# Nanobody substitutions against a Mor domain protein from Caldovatus sediminis

The target was a Mor transcription activator domain-containing protein from Caldovatus sediminis, possibly a single domain of it, and the binder was a 120-residue nanobody.

Target sequence: MVEIPPPAELSRLAALIGGEATLRLIEAHGGTRIFVPARPNQGHPLARTIGLEAARALAAEWGSTWLKVPLCRHWRVRVYRARGESYKAIARRLGMDESGVWRILHAARMTGEARQTDLFSET

Starting nanobody: QVQLQESGGGLVQPGGSLRLSCAASGSILSDYSVGWYRQDPGKGRELVALILRVGNTYYAGSVKGRFTISRDNAKNTVYLEMSSLKPEDTAVYYCNASRLLIRSSEDDFWGQGTQVTVSS

In silico complex, binder last:
């Protein structure tokens, strides 16, 4: 389970493959593009990253096209901090300085946008 | 360029029901995933129900079992059936459409909203 809900722009992806698979995709491919095959198999890099079931779900919605995967540094900083990583460890992991980590963790989101809660399928 | 118009809001007693409509013009709504969001005064928008282009549906935990999102392609319209309404459901409800799996400002279309008030 991902302790910090993903940002709103990822709501559709997280609904489709789940929060943990979304995080794995961002970690593996953030800042790049990945081709989503129409029928992913077990050996495809996408299926190795997010699991075959999630890869098939993604393919049903976004198959035979490229997916531009965002970096999502703001979300990842908050996730890693919630998991107990130090500011230094997070900065090193994400290739940013400690002051940038501090700014993200201390930024107030008091207006404009509520944090997105988990979404559940009808079943 | 899709244009969205919500309707069906109103005042209802706790335990009541409403059906919201999100009618689209200027584009075929079946090419879009559609989400219903709600917003309390002074707060951000919360996604409560989502229907993907392929038809899968998803709900926030607070509304699961009470709300149903559906799509009528012939009418170019997405619905939100709300039942067992609670005072906590009081909000302005907005529909959102996007062709992108990861939303961006360039493909992120909103209606004007419809007020739902649940009050005795």
């Amino acid at each position: 389970m991902v302790e910090i809900p993903p940002p709103a722009e990822l709501s559709r992806l997280a609904a489709l493959i789940g929060g943990e698979a979304t995080l794995r995709l961002i970690e593996a491919h953030g800042g790049t593009r990945i081709f989503v095959p129409a029928r992913p198999n077990q050996g495809h890099p996408l299926a190795r990253t997010i699991g075959l079931e999630a890869a098939r779900a993604l393919a049903a919605e976004w198959g035979s096209t490229w997916l531009k995967v965002p970096l999502c540094r703001h979300w990842r900083v908050r996730v890693y901090r919630a998991r107990g990583e130090s500011y230094k460890a997070i900065a090193r992991r994400l290739g940013m300085d400690e002051s940038g980590v501090w700014r993200i963790l201390h930024a107030a989101r008091m207006t404009g946008e509520a944090r997105q809660t988990d979404l559940f399928s009808e079943t | 360029q899709v244009q969205l118009q919500e309707s069906g809001g109103g005042l209802v007693q706790p335990g009541g029901s409403l059906r919201l409509s999100c009618a689209a013009s200027g584009s075929i709504l079946s090419d879009y995933s559609v989400g219903w969001y709600r917003q309390d005064p002074g707060k951000g928008r919360e996604l409560v129900a989502l229907i993907l282009r392929v038809g899968n549906t998803y709900y926030a935990g607070s509304v699961k079992g009470r709300f149903t999102i559906s799509r009528d392609n012939a009418k170019n319209t997405v619905y939100l059936e709300m039942s067992s309404l609670k005072p906590e459901d009081t909000a302005v409800y907005y529909c959102n459409a996007s062709r992108l799996l990861i939303r961006s400002s360039e493909d992120d279309f909103w209606g004007q909203g419809t007020q739902v008030t649940v009050s005795s």

The site on the target spanned a helical stretch from Ala8 to Leu16, another around Leu58, Glu61 and Trp62, the strand residues Leu67 and Lys68, and Pro70 in a loop. Numbering runs sequentially along each chain, without an antibody scheme.

All structures and statements about binding here came from computer predictions, not measurements. Each candidate was built on, and compared with, the best design up to that point, called the working design.

## 1. Leu101Ile

In the nanobody's CDR3, Leu101 lay against target Arg12, Leu13, Leu16, Trp62 and Leu67. With isoleucine there, the candidate was predicted to bind more tightly and became the working design. Ile101 kept Arg12, Leu13 and Trp62, and traded Leu16 and Leu67 for Leu58. Its branching closer to the backbone may have fitted this largely hydrophobic patch better.

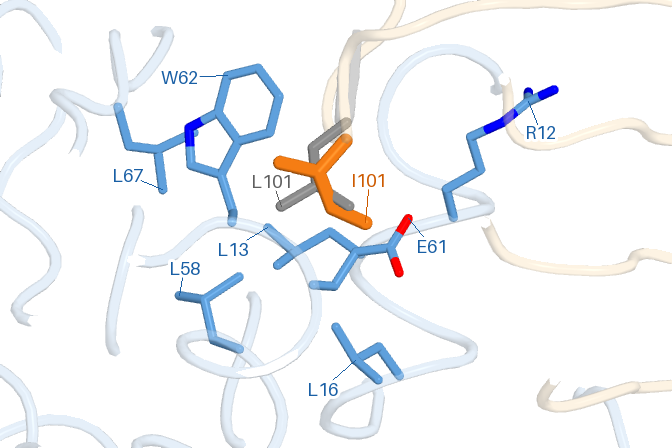
Leu101Ile, with the old side chain in gray, the new one in orange and target residues, including Arg12, Leu13, Leu58 and Trp62, in blue. Only one of the repeated predictions is pictured each time, with dashes for its possible hydrogen bonds; the description keeps to bonds found in a majority of the models.

## 2. Arg103Pro

Arg103 of CDR3 shared a backbone hydrogen bond with target Glu9 and touched both Glu9 and Arg12, placing two positive charges close together. Proline gave tighter predicted binding and was carried forward.

Pro103 still rested on Glu9, without the hydrogen bond. The nanobody's framework gained contacts with target Ala8 and Ser11 through Tyr37 and Leu47, while CDR2 lost backbone hydrogen bonds to Glu61. Relief of charge repulsion, and perhaps a stiffer loop, probably outweighed the losses.

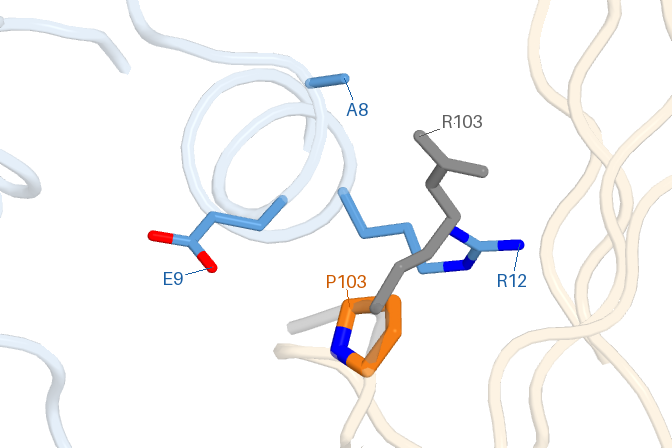
Arg103Pro beside target Ala8, Glu9 and Arg12.

## 3. Leu100Val

Leu100, also in CDR3, only grazed target Arg12 and Trp62. The valine candidate was predicted to bind far more weakly and was dropped. Val100 sat against Trp62, but nanobody Tyr37 left target Ala8 and Ser11. These changes hardly explained so large an effect.

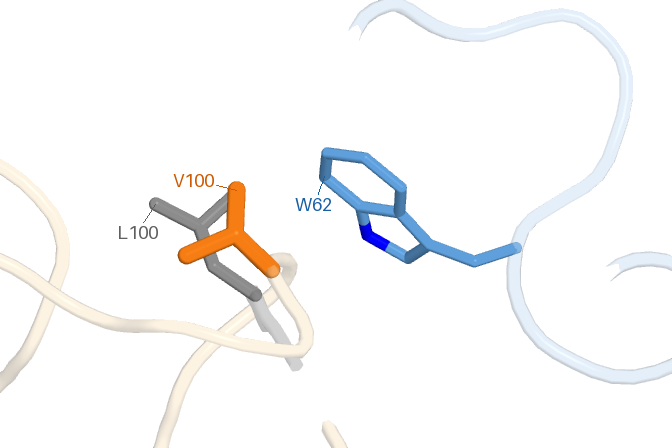
Leu100Val next to target Trp62.

## 4. Ser33Asn

Ser33 in CDR1 hydrogen-bonded to target Arg12 through both backbone and side chain. Predicted binding was much weaker with asparagine, so serine stayed. The pose shifted, Asn33 merely brushed Arg12 and Glu61, and nanobody Asn96 lost its backbone hydrogen bond to Arg12. The larger amide apparently disturbed the polar network around that arginine.

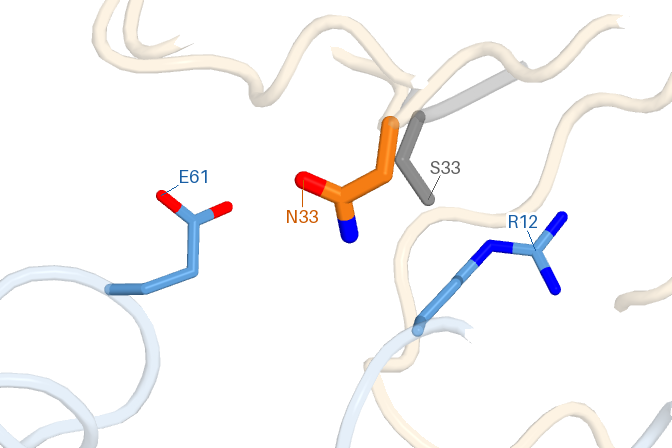
Ser33Asn with target Arg12 and Glu61.

## 5. Tyr58Leu

In the working design, Tyr58 of CDR2 covered target Ala15 and Leu16. Leucine was not kept, as the candidate was predicted to bind much more weakly. Leu58 of the nanobody held on to Ala15 but exchanged Leu16 for Leu119 and Phe120 near the target's C-terminus. Nanobody Ser33 also lost its backbone bond to Arg12. The broad ring probably covered this end of the helix better.

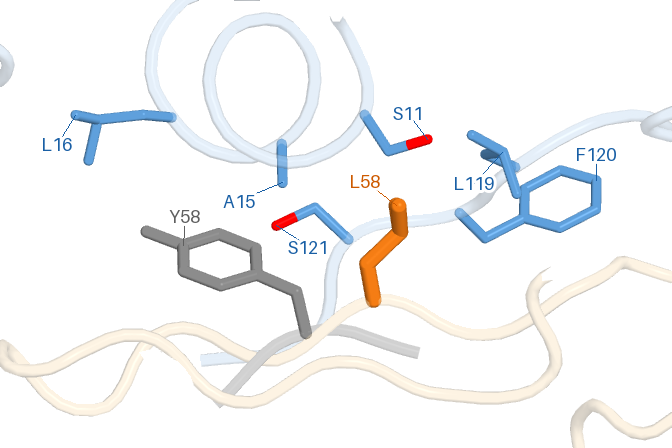
Tyr58Leu among target Ala15, Leu16, Leu119 and Phe120.

## 6. Leu50Asp/Arg99Val

Leu50 in CDR2 leaned on target Arg12, and Arg99 in CDR3 lightly touched Trp62. Together the substitutions made predicted binding far weaker, and neither was retained. The complex could not be modelled reliably. Burying an aspartate may have been costly, but its effect could not be separated from that of Val99.

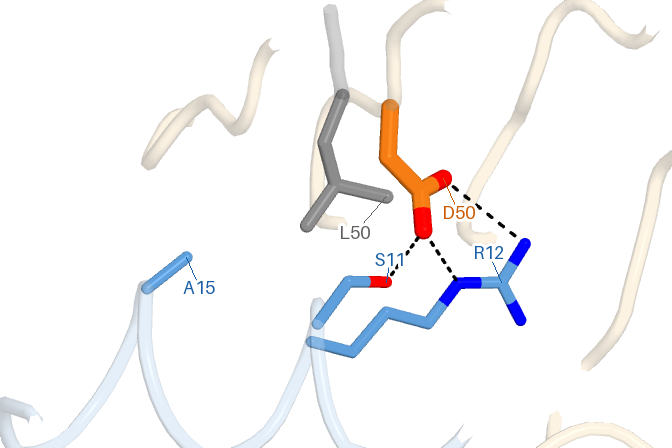
Leu50Asp near target Ser11, Arg12 and Ala15.

## 7. Leu50Glu

Glutamate alone replaced Leu50, the nonpolar neighbor of target Arg12. This candidate was predicted to bind more weakly and was set aside.

Glu50 formed a salt bridge with Arg12 and a hydrogen bond to target Ser11, but the pose moved and nanobody Ser33 lost its bonds to Arg12. The new ion pair seemingly did not repay the disruption, or the cost of taking a charge out of water.

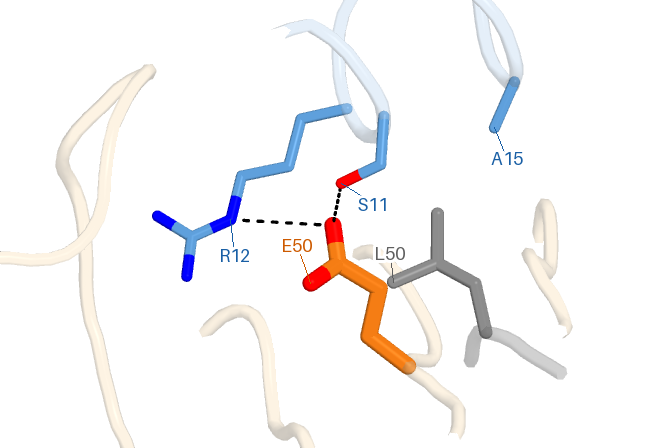
Leu50Glu facing target Ser11, Arg12 and Ala15.

## 8. Tyr58Leu/Arg99Lys

Tyr58 lay over target Ala15 and Leu16, while Arg99 skimmed Trp62. Much weaker binding was predicted for the pair, leaving the working design unchanged. In a shifted pose, the new leucine reached only Ala15, and Lys99 stayed marginal. Tyr58Leu had been similarly costly alone, so it could have accounted for the result without any effect from lysine.

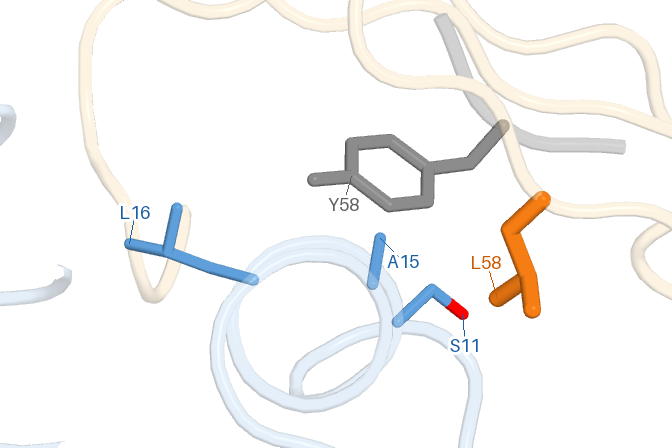
Tyr58Leu with target Ser11, Ala15 and Leu16.

## 9. Gly35Ser/Ile101Phe

Gly35 in CDR1 had slight contact with target Arg12, and Ile101 nestled among Arg12, Leu13, Leu16, Leu58 and Trp62. The candidate was predicted to bind far more weakly and went no further.

Ser35 remained peripheral. Phe101 lost Arg12 and Leu13 and picked up Glu61. Nanobody Asp108 gained a salt bridge to Arg12, but Ser33 lost its bonds there. The ring may have been too bulky, although neither substitution was tried alone.

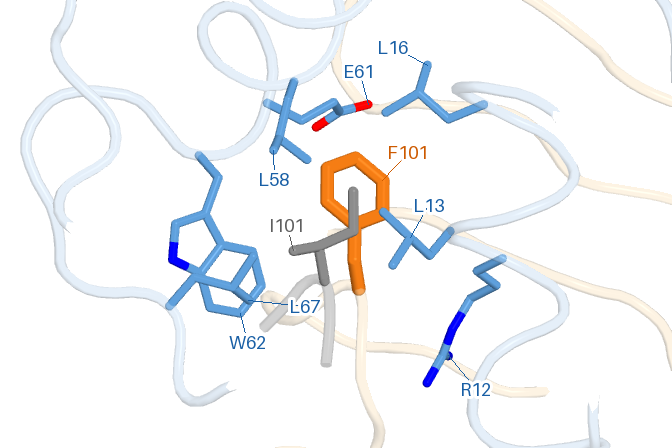
Ile101Phe among target Arg12, Leu13, Leu16, Leu58, Glu61 and Trp62.

## 10. Val54Arg/Asn56Lys

In CDR2, Val54 just reached target Glu61, and Asn56 had no consistent contact with the target. The resulting nanobody was predicted to bind more tightly and took over as the working design.

Arg54 hydrogen-bonded to the backbone of target Ala60 and lay along Glu61, while Lys56 found no stable partner. A long, positive side chain plausibly suited this acidic edge, though the gain could be credited only to the pair.

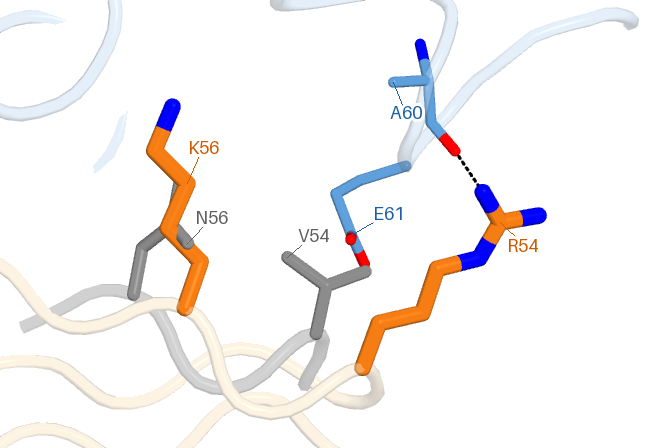
Val54Arg/Asn56Lys with target Ala60 and Glu61.

## 11. Ser33Asn/Ser98Phe

Ser33 hydrogen-bonded to target Arg12, which Ser98 in CDR3 only brushed. Predicted binding weakened, and both serines were kept. Phe98 pressed against Arg12, but Asn33 made no hydrogen bond to it, and nanobody Tyr37 and Leu47 lost their contacts around target Ala8 and Ser11. New CDR3 contacts with Arg12, including a salt bridge from Asp108, apparently did not compensate.

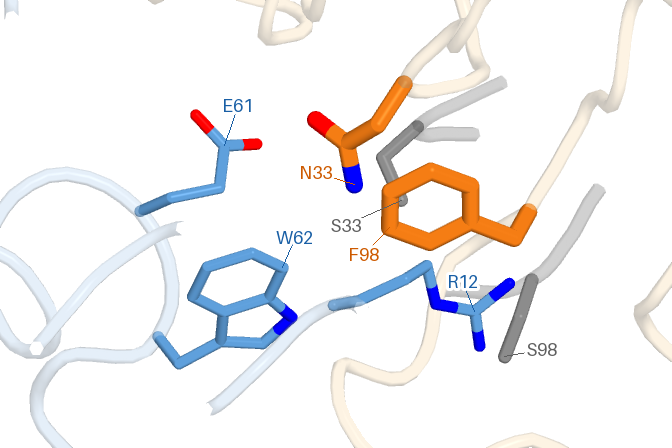
Ser33Asn/Ser98Phe around target Arg12, Glu61 and Trp62.

## 12. Ser98Phe

Here phenylalanine replaced Ser98, at the fringe of target Arg12, with Ser33 left in place. The candidate was predicted to bind more weakly and was discarded. Phe98 again met Arg12, and the backbone of nanobody Leu100 bonded to it, yet Ser33 lost its hydrogen bonds. The ring probably crowded the arginine away from its existing partners.

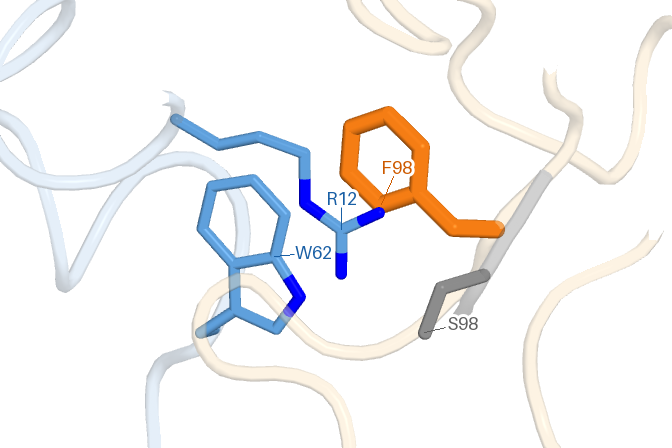
Ser98Phe beside target Arg12 and Trp62.

## 13. Leu100Gly

Glycine removed the Leu100 side chain, which had grazed target Arg12 and Trp62. Weaker predicted binding ruled it out. Gly100 made the same faint contacts, and nanobody Ile101 gained target Leu16, so contacts did not explain the loss. Leucine may have helped shape the loop.

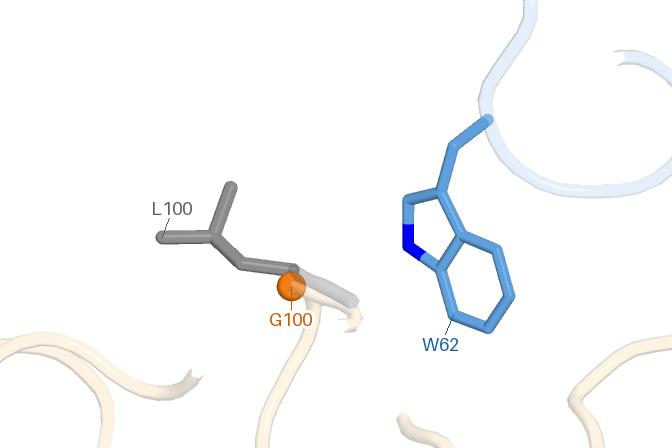
Leu100Gly near target Trp62.

## 14. Ser33Asn

Asparagine again replaced Ser33, the hydrogen-bond partner of target Arg12, now alone in the design carrying Arg54 and Lys56. It was predicted to bind more weakly and was not adopted. Asn33 kept the backbone bond but not the side-chain one. Nanobody Asn96 lost its backbone bond to Arg12, and Arg53 its bond to target Glu61. This again suggested that the small hydroxyl fitted best.

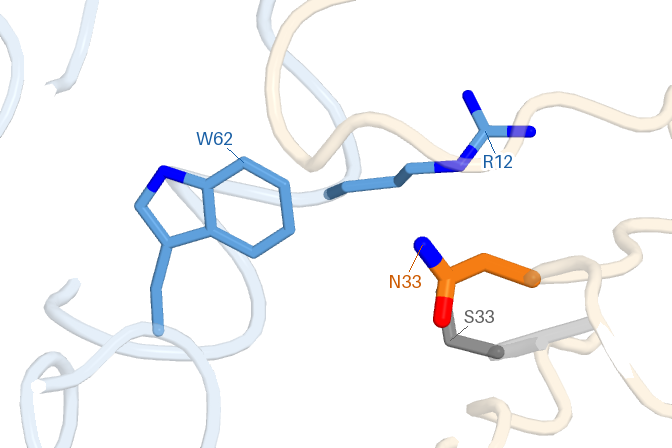
Ser33Asn alongside target Arg12 and Trp62.

## 15. Ile101Asp

Ile101 sat against target Arg12, Leu13, Leu58 and Trp62. Aspartate led to far weaker predicted binding, so isoleucine remained. No dependable binding pose emerged. Even with Arg12 nearby, a carboxylate among leucines and a tryptophan would probably have given up its water for little return.

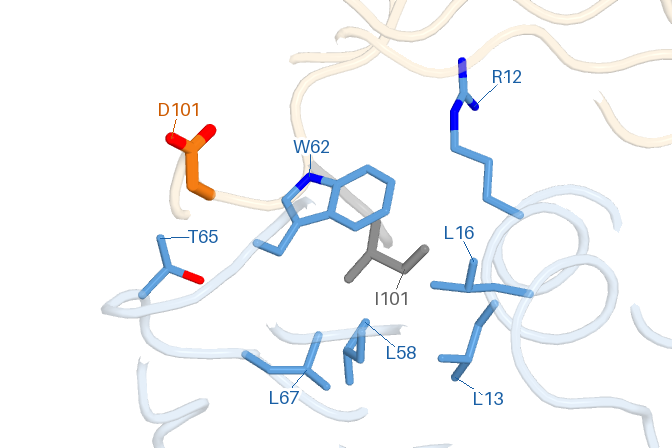
Ile101Asp laid onto the earlier design's pose, among target Arg12, Leu13, Leu58 and Trp62.

## 16. Leu100Val

Valine was tried in the updated working design, where Leu100 still skimmed target Arg12 and Trp62. The candidate was predicted to bind more weakly and was passed over. Val100 stayed marginal, while nanobody Tyr37 gained a hydrogen bond to Arg12 and left Ala8 and Ser11. This hinted at an indirect effect on how the nanobody sat.

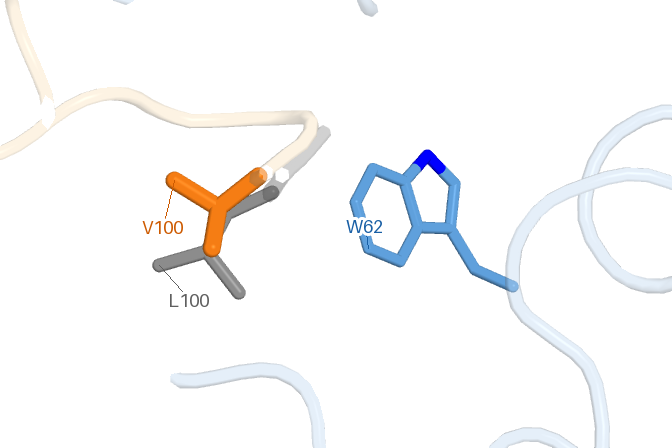
Leu100Val with target Trp62.

## 17. Leu100Ile

Isoleucine matched the size of Leu100, with its light contact on target Arg12 and Trp62, but branched differently. Binding was predicted to be much weaker, and leucine stayed. Contacts scarcely changed, apart from nanobody Ile101 reaching target Leu16, and offered no explanation. Since valine and glycine had also fared worse, the loop may have needed leucine's particular shape.

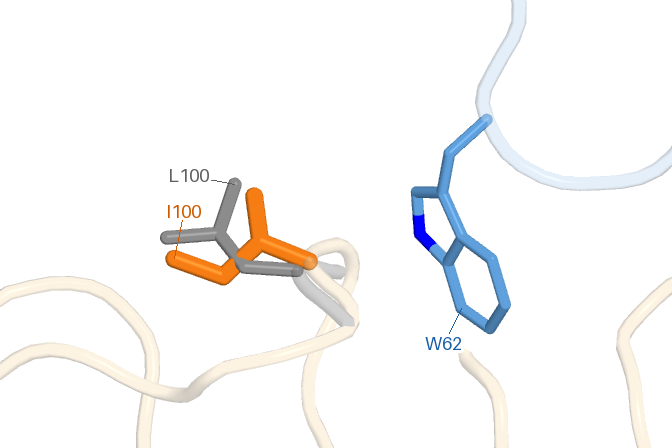
Leu100Ile beside target Trp62.

## 18. Arg99Lys/Leu100Gly

Arg99 now hydrogen-bonded through its backbone to target Trp62, and Leu100 brushed Arg12 and Trp62. The double substitution was predicted to bind far more weakly and was rejected. Lys99 preserved the backbone bond, but nanobody Tyr37 swapped Ala8 and Ser11 for a hydrogen bond to Arg12. The drop exceeded that for Leu100Gly alone, suggesting that lysine added a cost in this setting.

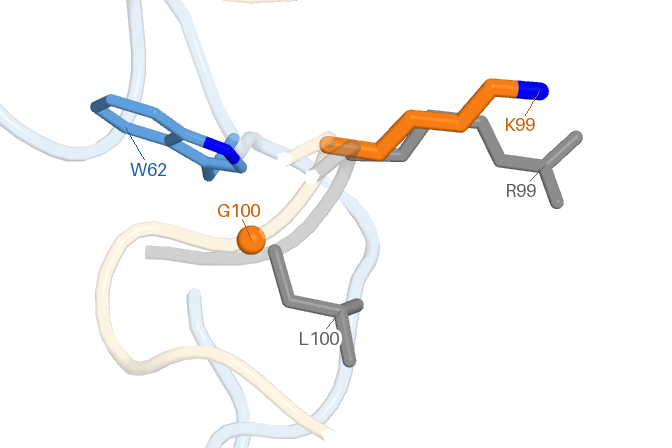
Arg99Lys/Leu100Gly next to target Trp62.

## The best design and what the target wanted

Candidate 10 was the best overall, carrying Val54Arg/Asn56Lys/Leu101Ile/Arg103Pro. It had a confidently modelled interface and was predicted to bind far more tightly than the starting nanobody.

Final nanobody: QVQLQESGGGLVQPGGSLRLSCAASGSILSDYSVGWYRQDPGKGRELVALILRRGKTYYAGSVKGRFTISRDNAKNTVYLEMSSLKPEDTAVYYCNASRLIIPSSEDDFWGQGTQVTVSS

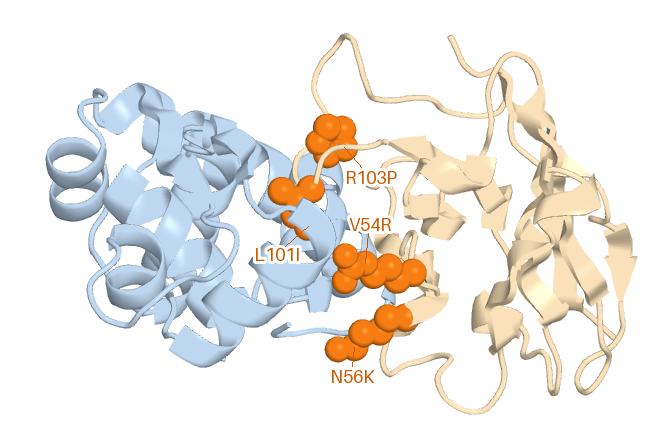
The whole final complex, with the target in pale blue, the nanobody in pale orange and side chains that differ from the start as orange spheres.

Target Arg12 was central, hydrogen-bonded by nanobody Ser33 and Asn96 and flanked by Leu50 and Ile101. The predictions favored a small hydroxyl at nanobody position 33, a nonpolar leucine at 50, serine over phenylalanine at 98, and proline over a competing positive charge at 103.

For the target's hydrophobic surface, they favored isoleucine at 101 against Leu13, Leu58 and Trp62, and tyrosine at 58 over Ala15 and Leu16. Nanobody Ile102 covered target Leu10, Leu67 and Pro70, and framework Tyr37 and Leu47 met the helix around Ser11, though none of these was varied. Near target Ala60 and Glu61, the favored CDR2 had arginine at 54 together with lysine at 56.

The predictions argued against acidic residues at nanobody positions 50 and 101, and against added bulk at 33 or 98, even where a new salt bridge or contact with Arg12 appeared. They also favored leaving Leu100 alone, since every replacement weakened predicted binding despite how little it touched the target.